A minibinder against a fungal HotDog domain

A phenylalanine projects from a helix of the target, a HotDog domain-containing protein from Sordariomycetes. Around it lie hydrophobic strand residues, a glutamate and several proline-bearing loops. A 91-residue minibinder meets this surface mainly with its first two helices. Every structure and every effect on binding described here is computed rather than measured.

Target sequence: MSSQQQSQRQGQGPAVKPHSAPENHNQPVQDPLAHFKAIPWCANILADPSILETIVVDRRPLPSGESNFVRKVMNTNTTVRACISFFQPLSPSSPKALITTLGGVGEDPTNPFLVFNALLDLGEDLTSYAGTMHGGLFAVLMDEVMGTAANFQVPAHGAYTVQFNTSFKRPIKVPQAVLVRGRVVQKKGRKLMVRGAIEDAQGNLMAEAEGLWIAMDRNVGRSQL

Starting binder: MSEDELKEYLKENFKYYFEFYLKQLKKAKKEAKKAKERGEDEEYQEYLEDRFELWKRIARNFLKYARRILKDGDNPEFEKYMEKLEDFLDD

Co-folded model of the target and the binder:
Amino acid sequence: MSSQQQSQRQGQGPAVKPHSAPENHNQPVQDPLAHFKAIPWCANILADPSILETIVVDRRPLPSGESNFVRKVMNTNTTVRACISFFQPLSPSSPKALITTLGGVGEDPTNPFLVFNALLDLGEDLTSYAGTMHGGLFAVLMDEVMGTAANFQVPAHGAYTVQFNTSFKRPIKVPQAVLVRGRVVQKKGRKLMVRGAIEDAQGNLMAEAEGLWIAMDRNVGRSQL
Amino acid sequence: MSEDELKEYLKENFKYYFEFYLKQLKKAKKEAKKAKERGEDEEYQEYLEDRFELWKRIARNFLKYARRILKDGDNPEFEKYMEKLEDFLDD
């Protein structure tokens, strides 16, 4: 999405545009890009020359209340302190674990859909037991990123989650930053098969997911782009 | 993967990459145009325009990446596909 600066538009007419928020993103940190660049492994990720576009994620509340779970609840200094997203092609040069996790049964290796990625700085209030992130949040994080990946590859309007399977590999200690990825691995008509992954600072696979999205003929909702 | 291996991979697969981006660009442009012609909600029209602009930035950056990797590979077929995508992006 565009990261255009729109400071002079505050207080004008209808609600702020949901996917164009270059200066007013409403995240807990003032400069999410600088925030992640100050974390060495995140800076290394963001320095990859294959990155096609980096977006400061818009977390402003929508008038409808749509997406409040990610725009309000998962948008505090103790839940998700910062979020930056980026697009990157999947290629044979990608780490083997990533190719395996984000690939799919019957995938055409010469038809690489874009990988949608998000760096998220996870806070201390996300625990289920001491220091460990609640297991349900693996699904929340991957569903959001995978759904956004699907939404960008549909012809007119968003896509709706109809099936979602999560595999837990390692507990995630919080606070820490993580990398969440989503990739459409197959599109047949209105059906989109999507794979997702969560990685830590060392590239360990913390969780993976697969799911089915259905493209809709009307606007179902907008992603956080 | 070494840079030479990436170059060979791009050479073998470049038409699928370009066709993918061209398809996404055409779809995004068409949906933005249709929403304007139908008089749909103004905020939705702006969303679709921003989506089209995003796809244009993604495609332009892919072209820069591909040209950097393939600059020593003289292949008329690469240039044909690159020109087709560039022509669309300049439209």
């Amino acid at each position: 999405m565009s990261s255009q600066q729109q400071s002079q538009r505050q207080g004008q007419g209808p609600a702020v545009k949901p996917h164009s928020a270059p200066e007013n993103h409403n995240q807990p940190v003032q400069d999410p890009l600088a925030h992640f660049k100050a974390i060495p492994w995140c800076a290394n990720i963001l320095a990859d020359p294959s990155i096609l576009e980096t977006i400061v994620v818009d977390r402003r509340p929508l008038p409808s209340g749509e997406s409040n779970f990610v725009r309000k609840v998962m948008n505090t200094n103790t839940t998700v302190r910062a979020c930056i997203s980026f697009f990157q092609p999947l290629s044979p040069s990608s780490p083997k674990a990533l190719i395996t996790t984000l690939g799919g049964v019957g995938e055409d290796p010469t038809n690489p859909f874009l990988v949608f990625n998000a760096l998220l700085d996870l806070g201390e209030d996300l625990t289920s037991y001491a220091g460990t992130m609640h297991g349900g949040l693996f699904a929340v994080l991957m569903d959001e990123v995978m759904g956004t990946a699907a939404n960008f590859q549909v012809p007119a309007h968003g896509a709706y989650t109809v099936q979602f399977n999560t595999s837990f590999k390692r507990p995630i200690k919080v606070p820490q930053a993580v990398l969440v990825r989503g990739r459409v691995v197959q599109k047949k008509g209105r059906k989109l098969m999507v794979r997702g992954a969560i990685e830590d600072a060392q590239g360990n696979l913390m969780a993976e997911a697969e799911g089915l999205w259905i493209a809709m003929d009307r606007n179902v909702g907008r992603s956080q782009l | 993967m070494s840079e030479d291996e990436l170059k060979e991979y791009l050479k073998e697969n470049f038409k699928y990459y370009f066709e993918f981006y061209l398809k996404q660009l055409k779809k995004a442009k068409k949906e933005a145009k249709k929403a304007k012609e139908r008089g749909e909600d103004e905020e939705y029209q702006e969303y679709l325009e921003d989506r089209f602009e995003l796809w244009k930035r993604i495609a332009r950056n892919f072209l820069k990446y591909a040209r950097r990797i393939l600059k020593d590979g003289d292949n008329p077929e690469f240039e044909k596909y690159m020109e087709k995508l560039e022509d669309f992006l300049d439209d």

The starting binder is the first working design. Step 1 makes I58→M in its second helix, where isoleucine rests on target L52 and F87. With this edit, the predicted association deteriorates sharply. No reliable bound arrangement emerges, and the edit is dropped. A compact, branched side chain may fit these strands better than a long, flexible one.

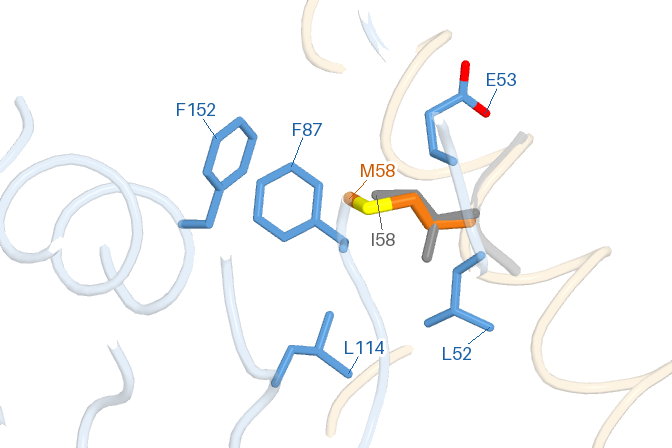
Binder I58→M, old side chain gray and new one orange, with target L52, F87 and F152 in blue. Each close-up shows one of several predicted models, with close polar atoms joined by dashes; the discussion ignores those that don't recur across predictions.

Step 2 tries R57→E, replacing an arginine that forms a salt bridge with target E53. The modelled complex appears far less stable than the working design. The binder has no dependable placement, plausibly because like charges now face each other.

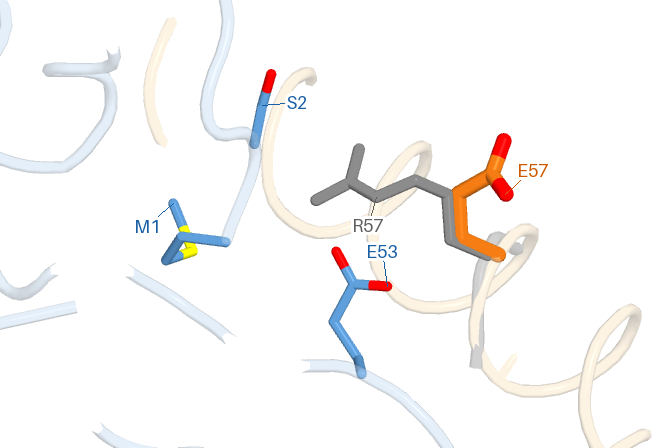
Binder R57→E, overlaid on the earlier complex, beside target E53.

Step 3 combines N61→Q + Y65→E. The asparagine hydrogen-bonds to the backbone of target L52, and the tyrosine covers target P49 and S50. Relative to the working design, the pair makes a much poorer predicted binder. No contacts can be assigned with confidence. Either a lengthened amide or a charge in place of the ring could be responsible.

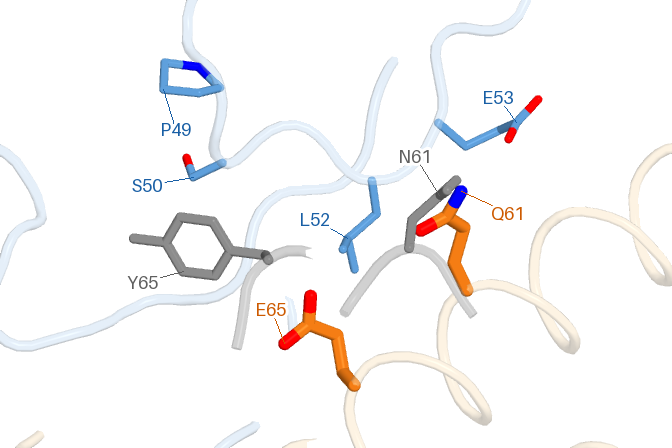
Binder N61→Q + Y65→E with target P49, S50 and L52.

Step 4 makes F20→L in the first helix, where the ring meets target F113, L114 and Q153. The variant's predicted grip loosens greatly, leaving no convincing complex. Leucine may lack the reach to span these residues.

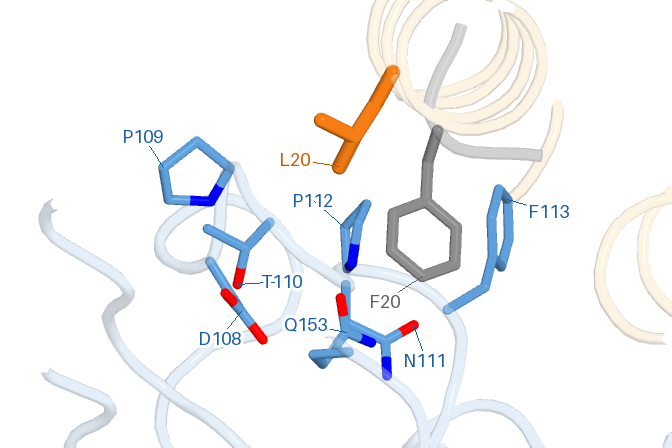
Binder F20→L with the target loop from D108 to F113, and Q153.

Step 5 pairs E31→K + Y65→N. The glutamate touches target P155, and the tyrosine target P49 and S50. Under these edits, the interface is expected to become much weaker, and its geometry is uncertain. Loss of the tyrosine, shared with step 3, is a suspect, but neither step isolates it.

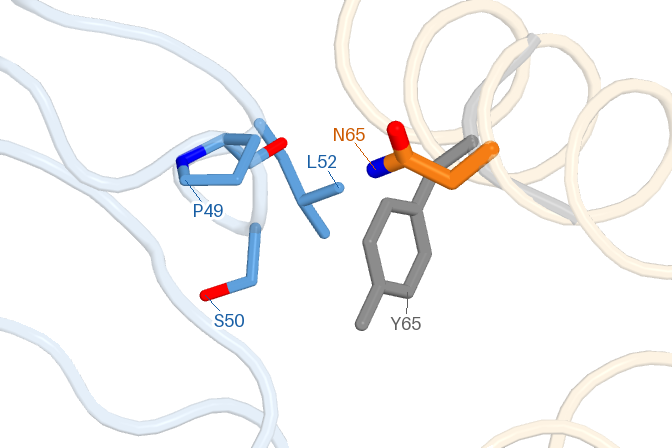
Binder Y65→N, overlaid on the earlier complex, with target P49, S50 and L52.

Step 6 tries L54→W + R57→K. The leucine sits among target E53, I55 and F152, and the arginine pairs with that same glutamate. The variant is predicted to bind far worse and finds no clear placement. Tryptophan may crowd the site, or lysine may bridge less well. The starting binder remains the working design.

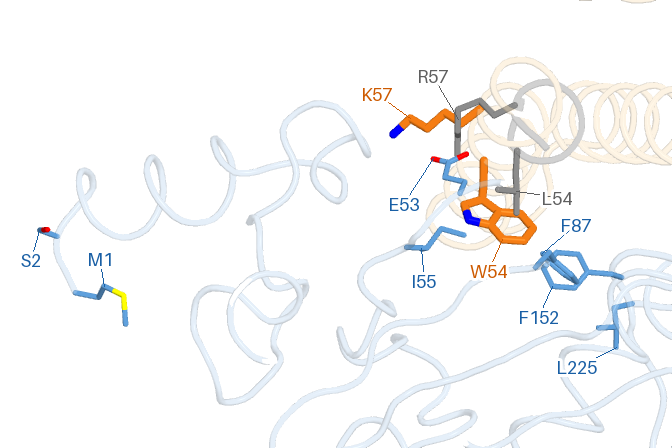
Binder L54→W + R57→K with target E53, I55, F87 and F152.

Step 7 makes F20→R + Y44→F. The phenylalanine contacts target F113, L114 and Q153, while the tyrosine hydrogen-bonds to target H157 and touches N219. With these edits, the predicted association improves, and both are kept. The binder shifts. Its R20 hydrogen-bonds to target N111 and Q153 while lying against F113, and its F44 meets target A156. Arginine may offer reach and polar bonding that leucine could not, though either edit could supply the gain.

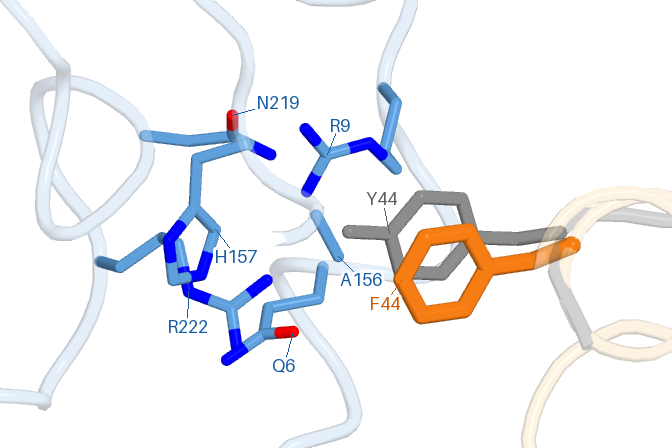
Binder Y44→F with target A156, H157 and N219.

Step 8 introduces M1→T + A28→N + R51→M. The methionine touches target P92 and S93, and the alanine has no steady partner. The arginine leans on target F152 and hydrogen-bonds to the backbone there and at N151. The modelled complex appears more stable than the working design, so all three edits stay. As the binder repositions, its T1 has no lasting contact, its N28 grazes target P155, and its M51 lies against target F152 and P155. Binder Q24 gains a hydrogen bond to the backbone of target Q153. Methionine plausibly suits the two nonpolar rings, but its contribution is not isolated.

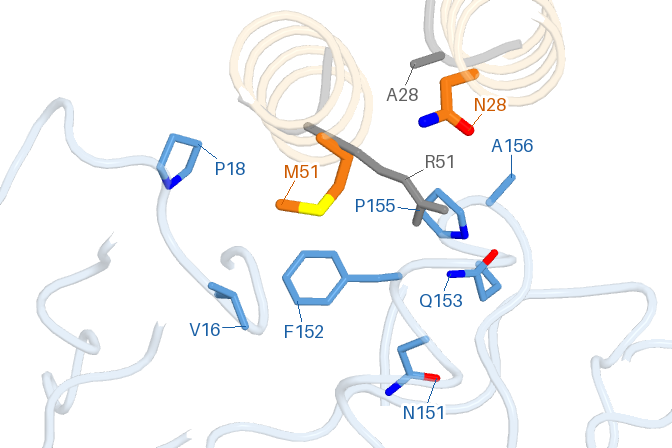
Binder A28→N + R51→M with target N151, F152 and P155.

Step 9 tries M51→F + L54→H + Y65→M. The methionine contacts target F152 and P155, the leucine target E53, I55, F87 and F152, and the tyrosine target P49 and S50. Relative to the working design, the result is a poorer predicted binder and is set aside. Binder F51 keeps the same partners, while H54 hydrogen-bonds to target E53 but loses F87. Binder M65 touches target S50 and L52. A polar ring in a largely hydrophobic spot may cost more than its bond returns, although the other edits could contribute.

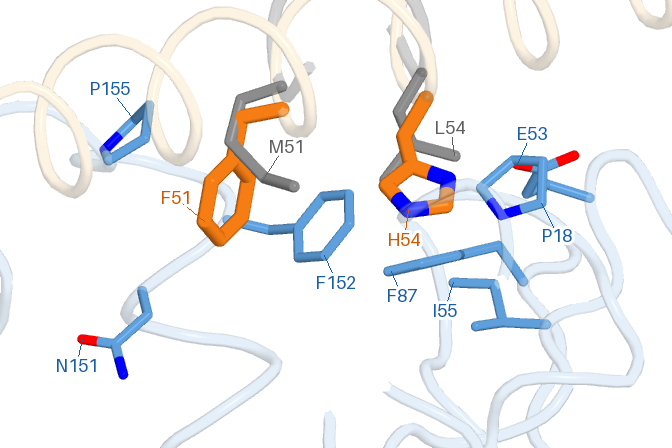
Binder M51→F + L54→H with target E53, F87, F152 and P155.

Step 10 makes W55→H. The tryptophan touches target L114 and F152 and hydrogen-bonds to the latter's backbone. The variant's predicted grip tightens, and it becomes the working design. Histidine retains only the packing against target F152, but the binder moves, bringing its Y16 and Y17 against target F113. The smaller ring may let the first helix settle more favorably.

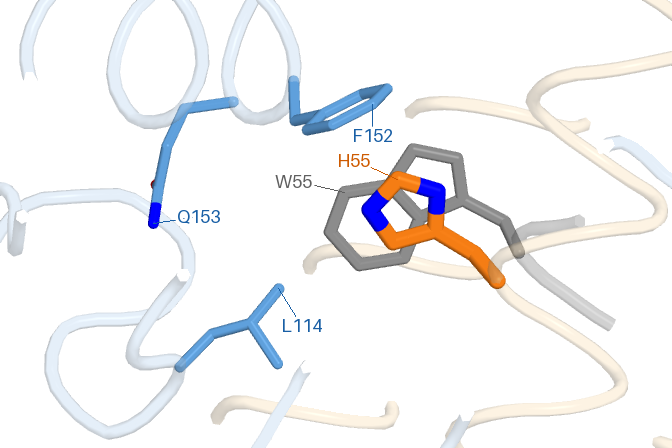
Binder W55→H with target L114, F152 and Q153.

Step 11 pairs Y17→T + L85→V. The tyrosine contacts target P89, L90 and F113 and hydrogen-bonds to the L90 backbone. The leucine, in the third helix, has no steady target contact. Under these edits, the interface is expected to become weaker, and neither is kept. Threonine only brushes target T110 and P112, and binder Y16 and R20 lose target F113. The missing tyrosine is the likelier cause.

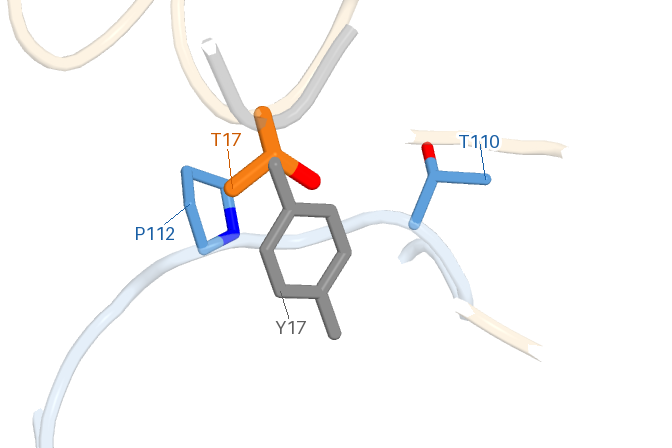
Binder Y17→T, with the old binder overlaid on the new complex, near target T110 and P112.

Step 12 makes L10→H + L54→A. Binder L10 has no regular target partner, whereas L54 touches target H19, E53, F87 and F152. The variant is predicted to bind far worse and is discarded. The new histidine makes no steady contact either, and alanine reaches only target P18 in a shifted complex. Alanine is probably too small to fill the leucine's place.

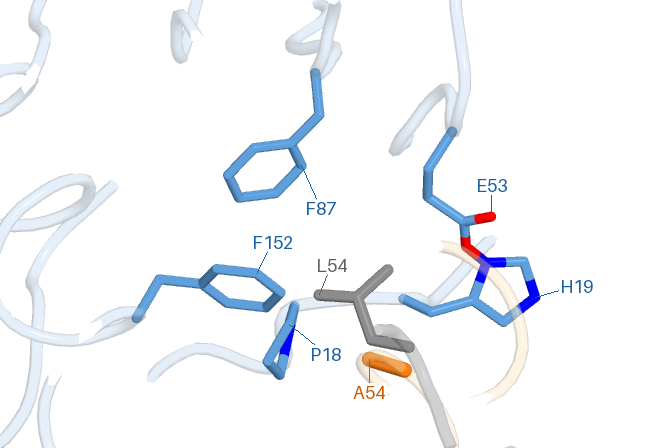
Binder L54→A with target P18, H19, E53, F87 and F152.

Step 13 combines N13→L + I58→M. The asparagine has no lasting target contact, and the isoleucine rests on target L52 and F87. With these edits, the predicted association deteriorates greatly, so the working design stands. Leucine reaches target P89 and P112, and methionine adds target E53 and F152, but the binder shifts and its Y17 loses both target F113 and the bond to L90. The added contacts apparently do not make up for those displaced.

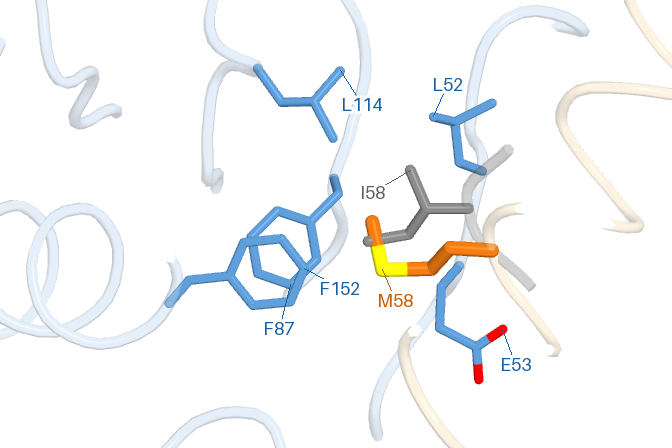
Binder I58→M with target L52, E53, F87 and F152.

Step 14 tries M51→R + I58→M, where methionine contacts target H19, F152 and P155, and isoleucine target L52 and F87. The modelled complex appears far less stable than the working design, and the pair is dropped. No trustworthy arrangement results. Since I58→M was damaging alone in step 1, the arginine's share is unclear.

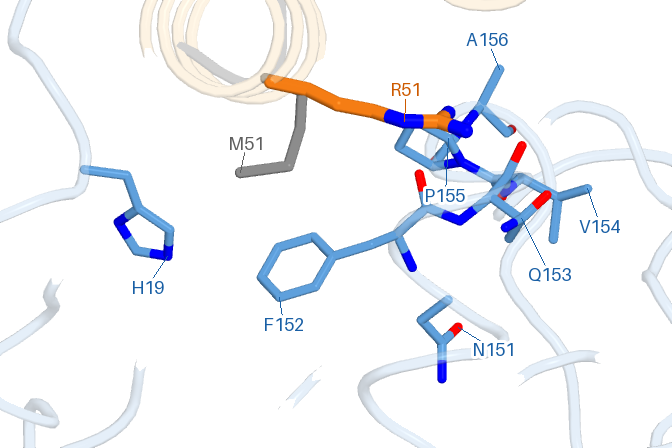
Binder M51→R, overlaid on the earlier complex, with target H19, F152 and P155.

Step 15 introduces Y9→I + Y17→T + F44→Q. Binder Y9 touches target S91 and P92, Y17 holds target P89, L90 and F113, and F44 meets target A156 and N219. Relative to the working design, these edits make a poorer predicted binder and are not kept. Isoleucine retains target P92, while threonine merely skims target P112, and glutamine A156 and R222. Losing the rings probably thins the packing, and the resemblance to step 11 points toward position 17.

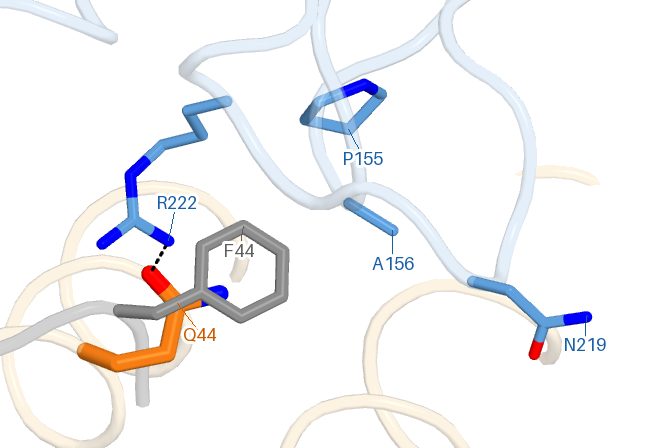
Binder F44→Q with target A156, N219 and R222.

The best design overall is that of step 10, predicted to bind far better than the start. It carries M1→T + F20→R + A28→N + Y44→F + R51→M + W55→H.

Final binder: TSEDELKEYLKENFKYYFERYLKQLKKNKKEAKKAKERGEDEEFQEYLEDMFELHKRIARNFLKYARRILKDGDNPEFEKYMEKLEDFLDD

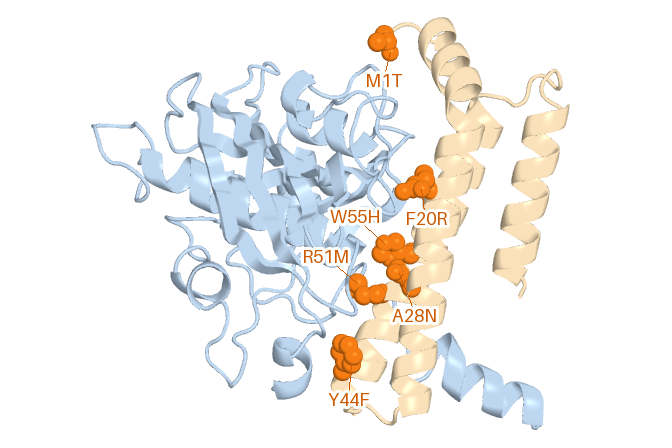
The final complex, target pale blue and binder pale orange, with side chains that differ from the start as orange spheres.

The predictions favor medium-sized nonpolar side chains at the center of this site: binder I58 on target L52 and F87, L54 between target F87 and F152, and M51 against target F152 and P155. Beside them, histidine is preferred to tryptophan at binder position 55, and R57 supplies a positive partner for target E53. Toward the edges, on evidence from combined edits, they favor binder Y17 and N61 bonding to target backbone, R20 reaching the target loop from D108 to F113, and aromatic rings at binder positions 44 and 65.

The clearest things to avoid in the binder are methionine at 58, glutamate at 57 and leucine at 20, each predicted to be costly alone. Less certainly, the predictions also disfavor a tiny, bulky or polar residue at 54 and a short side chain at 17.